# Fitting a minibinder to the strand edge and helices of PqqD

This site on coenzyme PQQ synthesis protein D (PqqD) from Cytophagales posed a mixed chemical problem. A binder had to meet an exposed strand edge, a sheet bearing both serines and bulky side chains, and helices where nonpolar residues lay among glutamates. All structures and binding outcomes here were computed predictions, not laboratory measurements.

Target sequence: MDFTATTRIKLTGSQSSSVLGNETIVLNYEVGNYYELNEIGSFIWSLIQTNGEMTVGDIETKLLDEFDVEQEVCREELTEFLNHLLNEKLIETVE

Starting minibinder, 63 residues: MRKYYLFDKGGEEGRALIVYDPDEEPVKEFFDIVLEVVKTSKSPKEKADAIKDFILFVELLNQ

Predicted starting complex, target first:
Amino acid sequence: MDFTATTRIKLTGSQSSSVLGNETIVLNYEVGNYYELNEIGSFIWSLIQTNGEMTVGDIETKLLDEFDVEQEVCREELTEFLNHLLNEKLIETVE
Amino acid sequence: MRKYYLFDKGGEEGRALIVYDPDEEPVKEFFDIVLEVVKTSKSPKEKADAIKDFILFVELLNQ
């Protein structure tokens, strides 16, 4: 899926997560899988979890502020990461 | 086990997401117990504690 800067993302309702250090374990009890998010993935997950809902542009802004990465690389890899989460039914788009 | 990376750092520090199928992992019995707690408990603390215990178990197995 192609995301735009204004695409809104939220966490799905059929999952639970817990943080240990800078890692997050997520259980999707509808699908029956578990996931490990660490470092940057855990950062992104925590942003969405804390805010409830974020646009892709807002997530990108936070990544550029936190990590030393160029904007074009950040957008491209963020899009790929969000598609992985979407395919695993850990996030969904709003609207 | 599938691994996805962010910002191409390589190694452990660059990993963003690891996808596990519990049926293909030695954690299956513990995962089923934790999943039952997550599905049935009305206590957010109990759910979080169960997941933290699972995280610790997975990390010990991976060493």

The binder's second strand paired with the target's backbone at Tyr34, Glu36 and Asn38. Its two helices covered the target's sheet, and a loop reached the target's helices. Each trial edited the best design so far, called the template.

## The strands and the rim

In trial 1, changing arginine 2 to serine left an about equally good predicted binder. Arg2, on the first strand, had formed a salt bridge with target Glu88, whereas serine found no lasting partner. The bridge probably contributed little, as is common when water competes for charged groups. The template kept arginine.

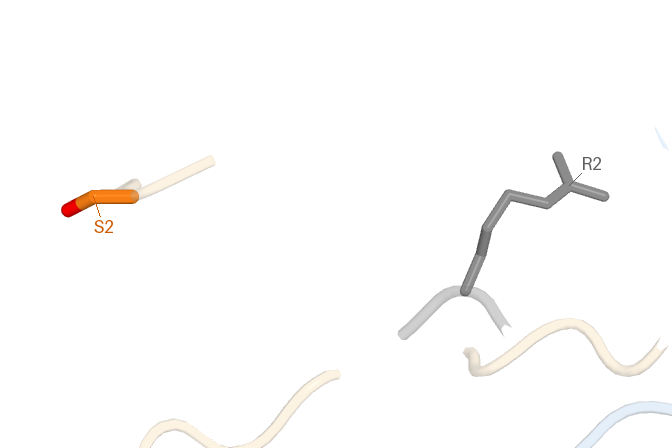
Arginine 2 to serine, with the old binder overlaid on the new pose, the old side chain gray and the new orange; target residues, blue in close-ups, were too distant to draw. Each close-up shows one of several predicted models, with close polar atoms joined by dashes; some don't hold up in repeat predictions, and the text doesn't count them.

With leucine 17 to phenylalanine, lysine 52 to threonine and glutamate 59 to aspartate in trial 2, the complex was predicted to form about as readily. On the second strand, Phe17 kept leucine's contacts and added target Phe81, His84, Glu88 and Leu90. On the second helix, Thr52 lost a faint contact with target Ser18, and Asp59 lay against Leu20 instead of near Glu23. Wider contact brought no net benefit, and the edits were dropped.

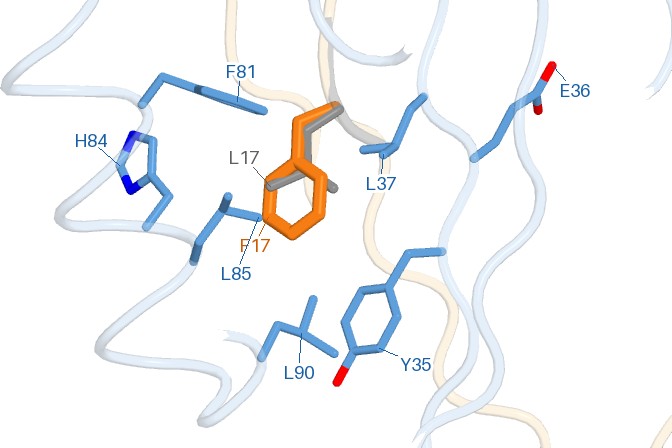
Leucine 17 to phenylalanine, with target Tyr35, Leu37, Phe81, His84, Leu85 and Leu90.

## The helices over the target's sheet

In trial 3, valine 58 to phenylalanine was expected to lower affinity. Val58, on the second helix, had only grazed target Tyr34, and the variant could not be placed reliably. The ring may have been too bulky, although no contacts were available to confirm this.

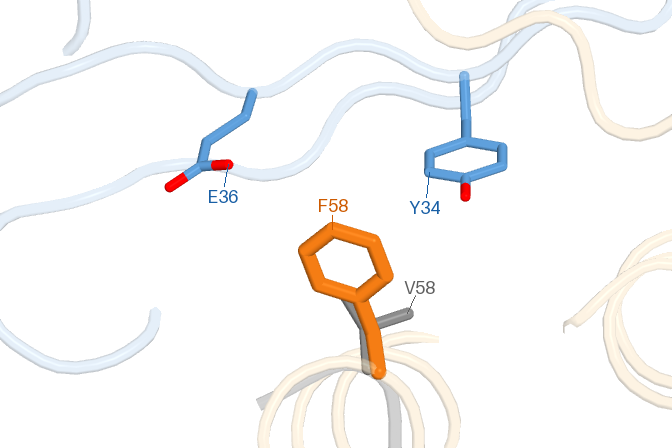
Valine 58 to phenylalanine, with target Tyr34 and Glu36.

Trial 4 paired glutamate 13 to methionine with phenylalanine 54 to serine, for a predicted loss of affinity. The variant's position on the target was uncertain. In the template, loop residue Glu13 had no regular partner, while Phe54 on the second helix rested against target Tyr34. Losing that aromatic contact was a plausible cause, though neither edit was tested alone.

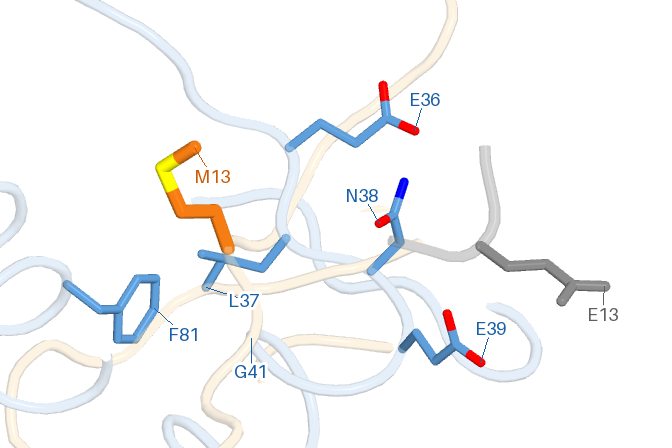
Glutamate 13 to methionine, overlaid on the template's pose, with target Glu36, Leu37, Asn38, Glu39 and Phe81.

In trial 5, leucine 35 to alanine and proline 44 to glutamate made a much stronger predicted binder. Leu35, on the first helix, had leaned on target Tyr29. Alanine only brushed Tyr29 and Leu27, but binder Val34 and Val38 now reached target Leu27, and Val38 also met Ser16. Glu44, on the second helix, gained a faint contact with target Ser16. The smaller side chain may have let the first helix settle closer, or replacing proline may have eased the second. Both edits entered the template.

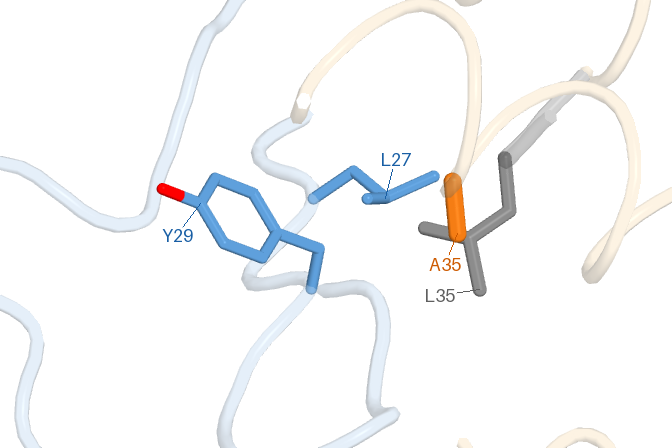
Leucine 35 to alanine, with target Leu27 and Tyr29.

After isoleucine 51 to alanine in trial 6, the complex was predicted to form far less readily. From the second helix, Ile51 had covered target Ser16, Ser17, Ser18, Ile25 and Leu27. Alanine merely skimmed Ser16, Leu27 and Tyr29, and the new contacts of binder Val34 and Val38 disappeared. Isoleucine apparently filled a space that a methyl group could not.

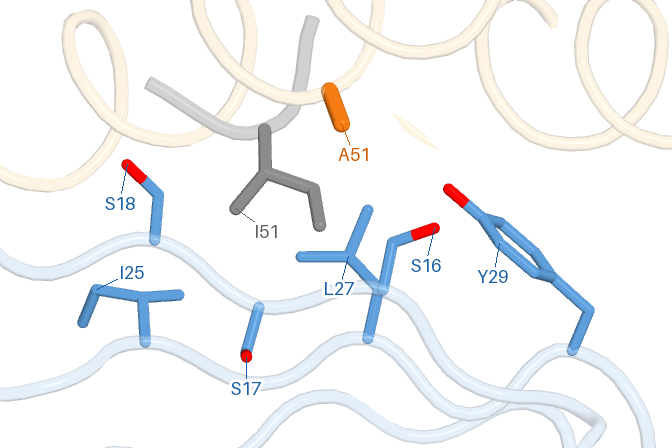
Isoleucine 51 to alanine, with target Ser16, Ser17, Ser18, Ile25, Leu27 and Tyr29.

## The loops, the paired strand and the helix flanks

Trial 7 combined leucine 6 to tyrosine, alanine 16 to tyrosine and phenylalanine 54 to arginine, and was expected to lower affinity sharply. No dependable arrangement emerged. In the template, loop residue Leu6 had touched target Ile40 and Glu77, Ala16 had paired with the Asn38 backbone beside Phe81, and Phe54 had met Tyr34. Crowding at the strand or charge replacing an aromatic contact could each have contributed.

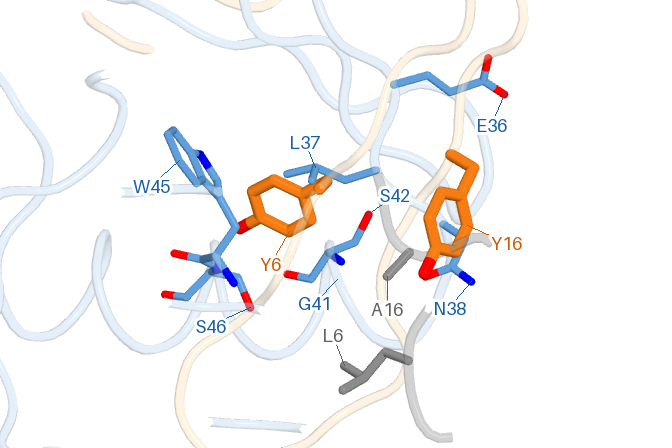
Leucine 6 to tyrosine and alanine 16 to tyrosine, overlaid on the template's pose, with target Glu36, Leu37, Asn38 and Trp45.

Phenylalanine 7 to lysine, phenylalanine 31 to lysine and isoleucine 55 to glutamate gave a large predicted loss in trial 8. Phe7 had sat among target Ile40, Leu63, Val69, Cys74 and Glu77. On the helices, Phe31 had covered target Leu27 and Gly32 through Tyr34, and Ile55 had met Ile25 and Tyr34. The variant could not be positioned with confidence, perhaps because burying charges means stripping away their water.

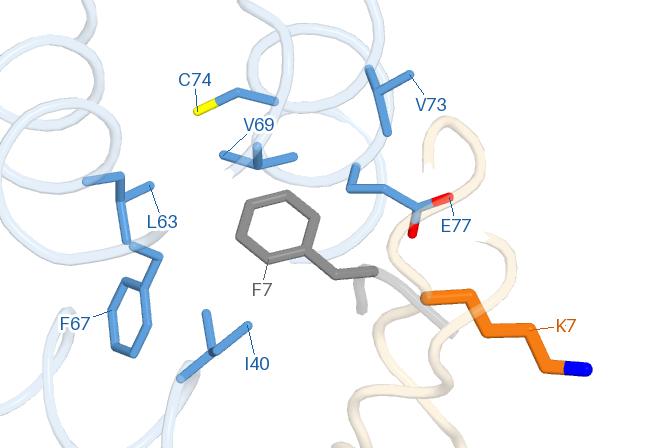
Phenylalanine 7 to lysine, with target Ile40, Leu63, Phe67, Val69, Cys74 and Glu77.

In trial 9, glutamate 13 to leucine, lysine 39 to glutamate and lysine 52 to aspartate left a much weaker predicted binder. Position 13 lost a faint contact with target Asn38. Lys39 had lain against target Tyr29 and Lys52 against Leu20, but Glu39 had no stable partner and Asp52 only grazed Ser18. The lysines' long hydrocarbon stems may have supplied packing that the acids could not.

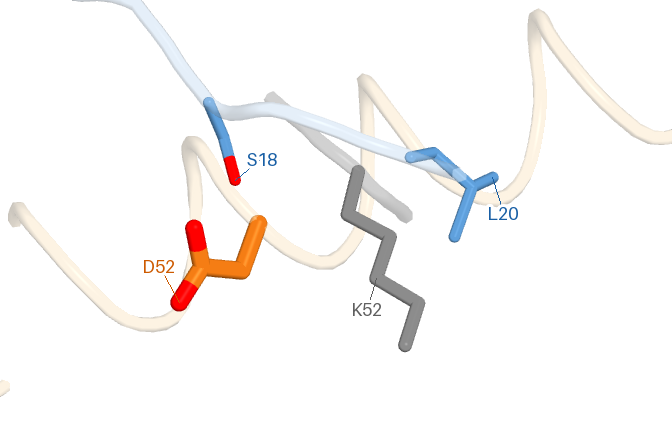
Lysine 52 to aspartate, with target Ser18 and Leu20.

With alanine 16 to asparagine and proline 22 to tryptophan in trial 10, the complex was predicted to form much less readily. Its geometry was unresolved. Ala16 and Pro22 had bracketed the paired strand, against target Phe81 at one end and Gly32 and Tyr34 at the other. Larger side chains there may have disturbed the pairing.

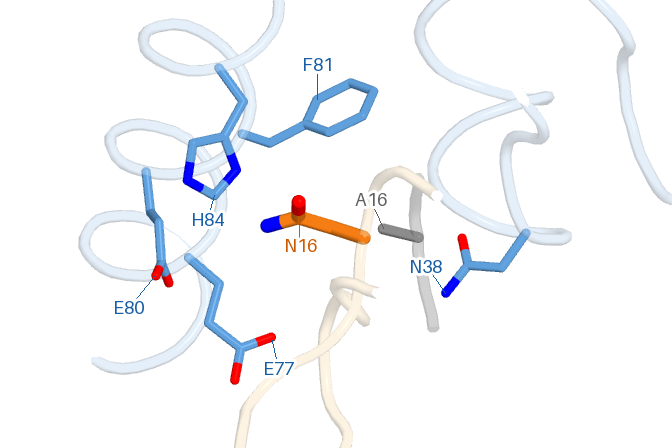
Alanine 16 to asparagine, with target Asn38, Glu77, Glu80, Phe81 and His84.

In trial 11, leucine 6 to phenylalanine was expected to raise affinity greatly. The ring kept leucine's contacts with target Ile40 and Glu77 and added Ile44, Leu78 and Phe81, probably filling the nonpolar space between the helices more completely. The similar tyrosine in trial 7 had carried a hydroxyl and come with other edits, either of which could explain the difference. Phe6 joined the template.

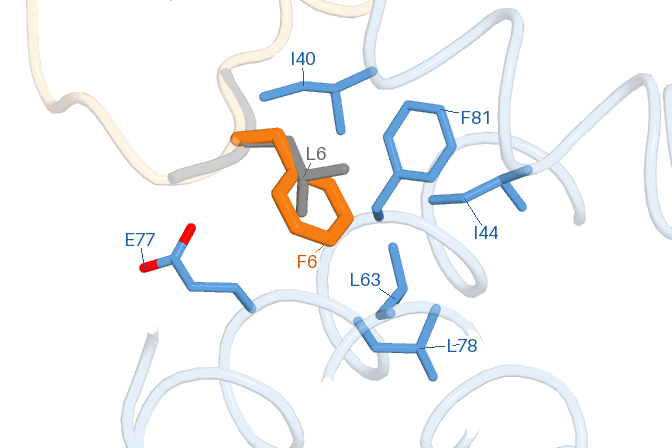
Leucine 6 to phenylalanine, with target Ile40, Ile44, Leu63, Glu77, Leu78 and Phe81.

Trial 12 brought glutamate 13 to tyrosine, aspartate 21 to glutamate and glutamate 59 to arginine, for a predicted gain. Tyr13 retained a backbone hydrogen bond with target Asn38 and added contact with Ile40, while loop residue Glu21 only brushed Asn33. Where Glu59 had lacked a steady partner, Arg59 formed salt bridges with target Glu23 and Glu36. Both the packing and the opposite charge may have helped, and all three edits were carried forward.

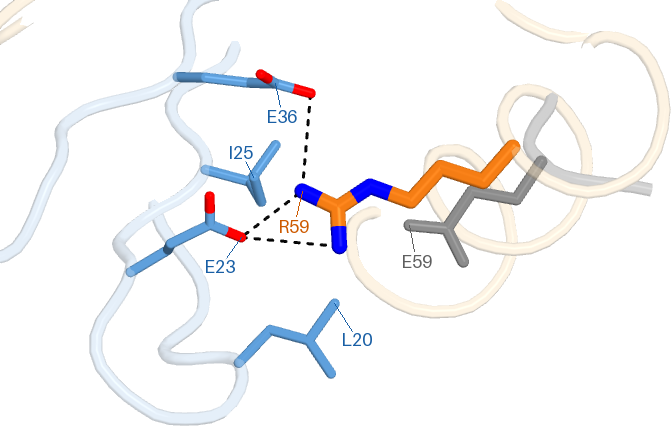
Glutamate 59 to arginine, with target Leu20, Glu23, Ile25 and Glu36.

## The surface around target Leu27

In trial 13, phenylalanine 31 to arginine and alanine 35 to lysine left a far weaker predicted binder. Arg31 still touched target Leu27 and Gly32 and hydrogen-bonded to the Gly32 backbone, but lost Asn33 and Tyr34. Lys35 reached target Leu27 as well as Tyr29. The new contacts seemingly could not offset losing the ring, adding bulk at position 35, or both.

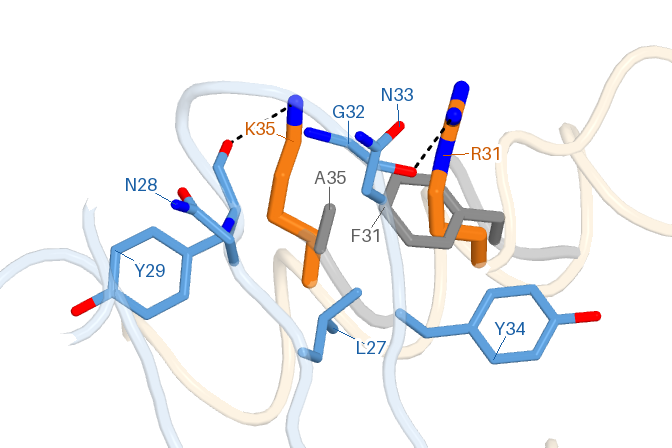
Phenylalanine 31 to arginine and alanine 35 to lysine, with target Leu27, Tyr29, Gly32, Asn33 and Tyr34.

After isoleucine 51 to phenylalanine in trial 14, the complex was predicted to form far less readily. The ring touched the same target residues as isoleucine, so the local contacts did not explain the result. Farther away, binder Tyr4 lost target Glu88 and Phe7 lost Phe67, while other contacts appeared. Together with trial 6, this suggested that position 51 required a particular size and shape.

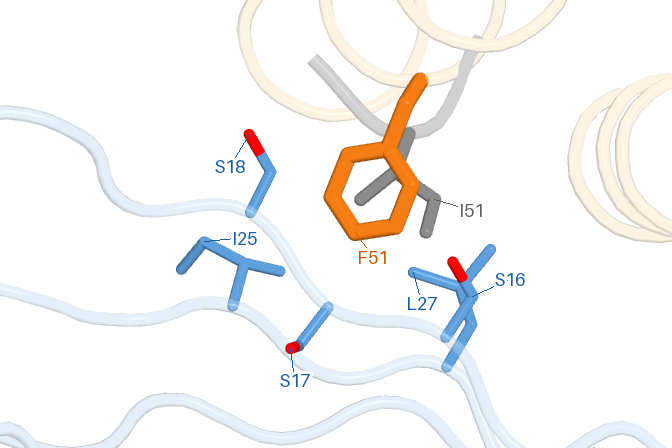
Isoleucine 51 to phenylalanine, with target Ser16, Ser17, Ser18, Ile25 and Leu27.

Trial 15, with phenylalanine 31 to valine, lysine 47 to glutamate and lysine 52 to tyrosine, was expected to lower affinity greatly. It yielded no trustworthy placement. Valine was probably too short to span target Leu27 and Tyr34 as Phe31 had, but replacing Lys47 beside target Ser16 or Lys52 beside Leu20 could also have mattered.

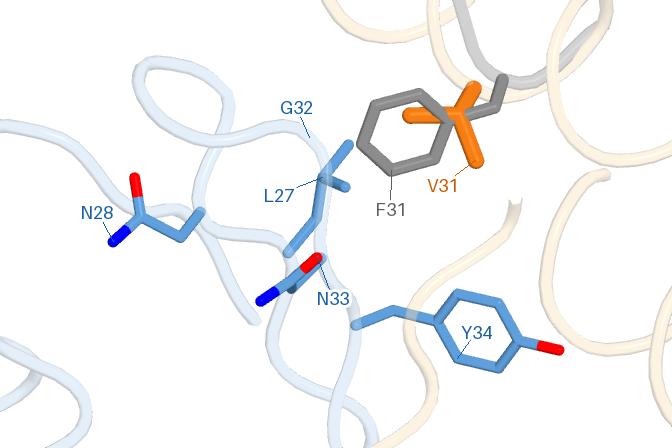
Phenylalanine 31 to valine, with target Leu27, Asn28, Gly32, Asn33 and Tyr34.

## The borders near target Ile40 and Tyr34

Arginine 15 to phenylalanine gave roughly unchanged predicted affinity in trial 16. This loop position traded a backbone hydrogen bond with target Asn38 for contacts with Ile40, Ile44, Leu63 and Phe81. Binder Phe6 meanwhile lost target Leu78, so the two rings may have competed for one patch. The template kept Arg15.

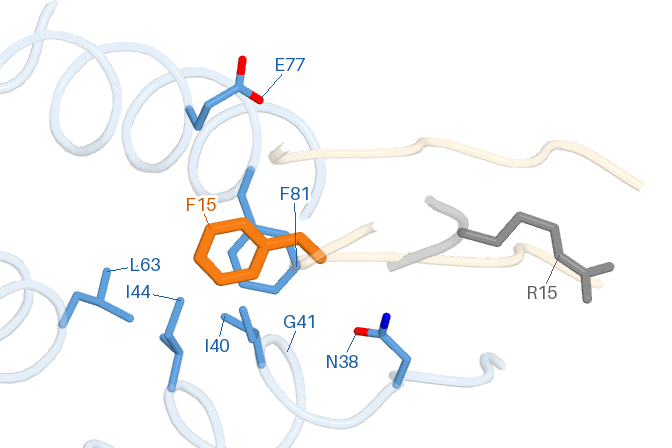
Arginine 15 to phenylalanine, with the old binder overlaid on the new pose, beside target Asn38, Ile40, Ile44, Leu63 and Phe81.

In trial 17, aspartate 8 to threonine and valine 58 to leucine left a weaker predicted binder. Loop position 8 still only grazed target Glu77. Leu58 met target Tyr34 more fully, but binder Arg59 lost its bridge to Glu36, and Phe7 lost Phe67 and Val69. As in trial 3, extra bulk at position 58 may have spoiled the fit, although the loop edit could have shared the blame.

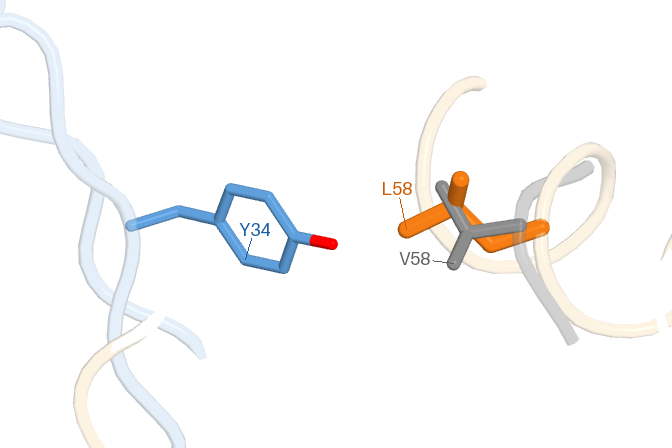
Valine 58 to leucine, with target Tyr34.

## The whole interface

The best design was the template from trial 12, predicted to bind far better than the start. It carried leucine 6 to phenylalanine, glutamate 13 to tyrosine, aspartate 21 to glutamate, leucine 35 to alanine, proline 44 to glutamate and glutamate 59 to arginine.

Final sequence: MRKYYFFDKGGEYGRALIVYEPDEEPVKEFFDIVAEVVKTSKSEKEKADAIKDFILFVRLLNQ

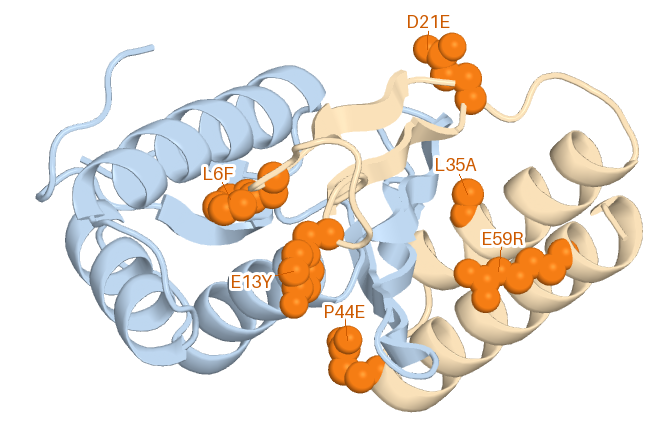
The final complex, with the target pale blue, the binder pale orange and side chains that differ from the start as orange spheres.

The predictions favored a binder that paired its strand with the target's edge and set well-fitted nonpolar side chains on either side. Single edits gave the clearest support to phenylalanine at binder position 6, between the target's helices, and to isoleucine at 51 and compact valine at 58, over its sheet. Combined edits more tentatively supported aromatic rings at 7, 31 and 54, a nonpolar residue at 55, alanines at 16 and 35, lysines at 39 and 52, and arginine at 59 facing target Glu23 and Glu36.

The predictions disfavored charges in place of the binder's aromatic contacts, larger residues at the ends of its paired strand, and either shrinking or enlarging Ile51. Touching more of the target was not enough by itself, and the favored side chains appeared to be those that suited the available space and the neighboring charges.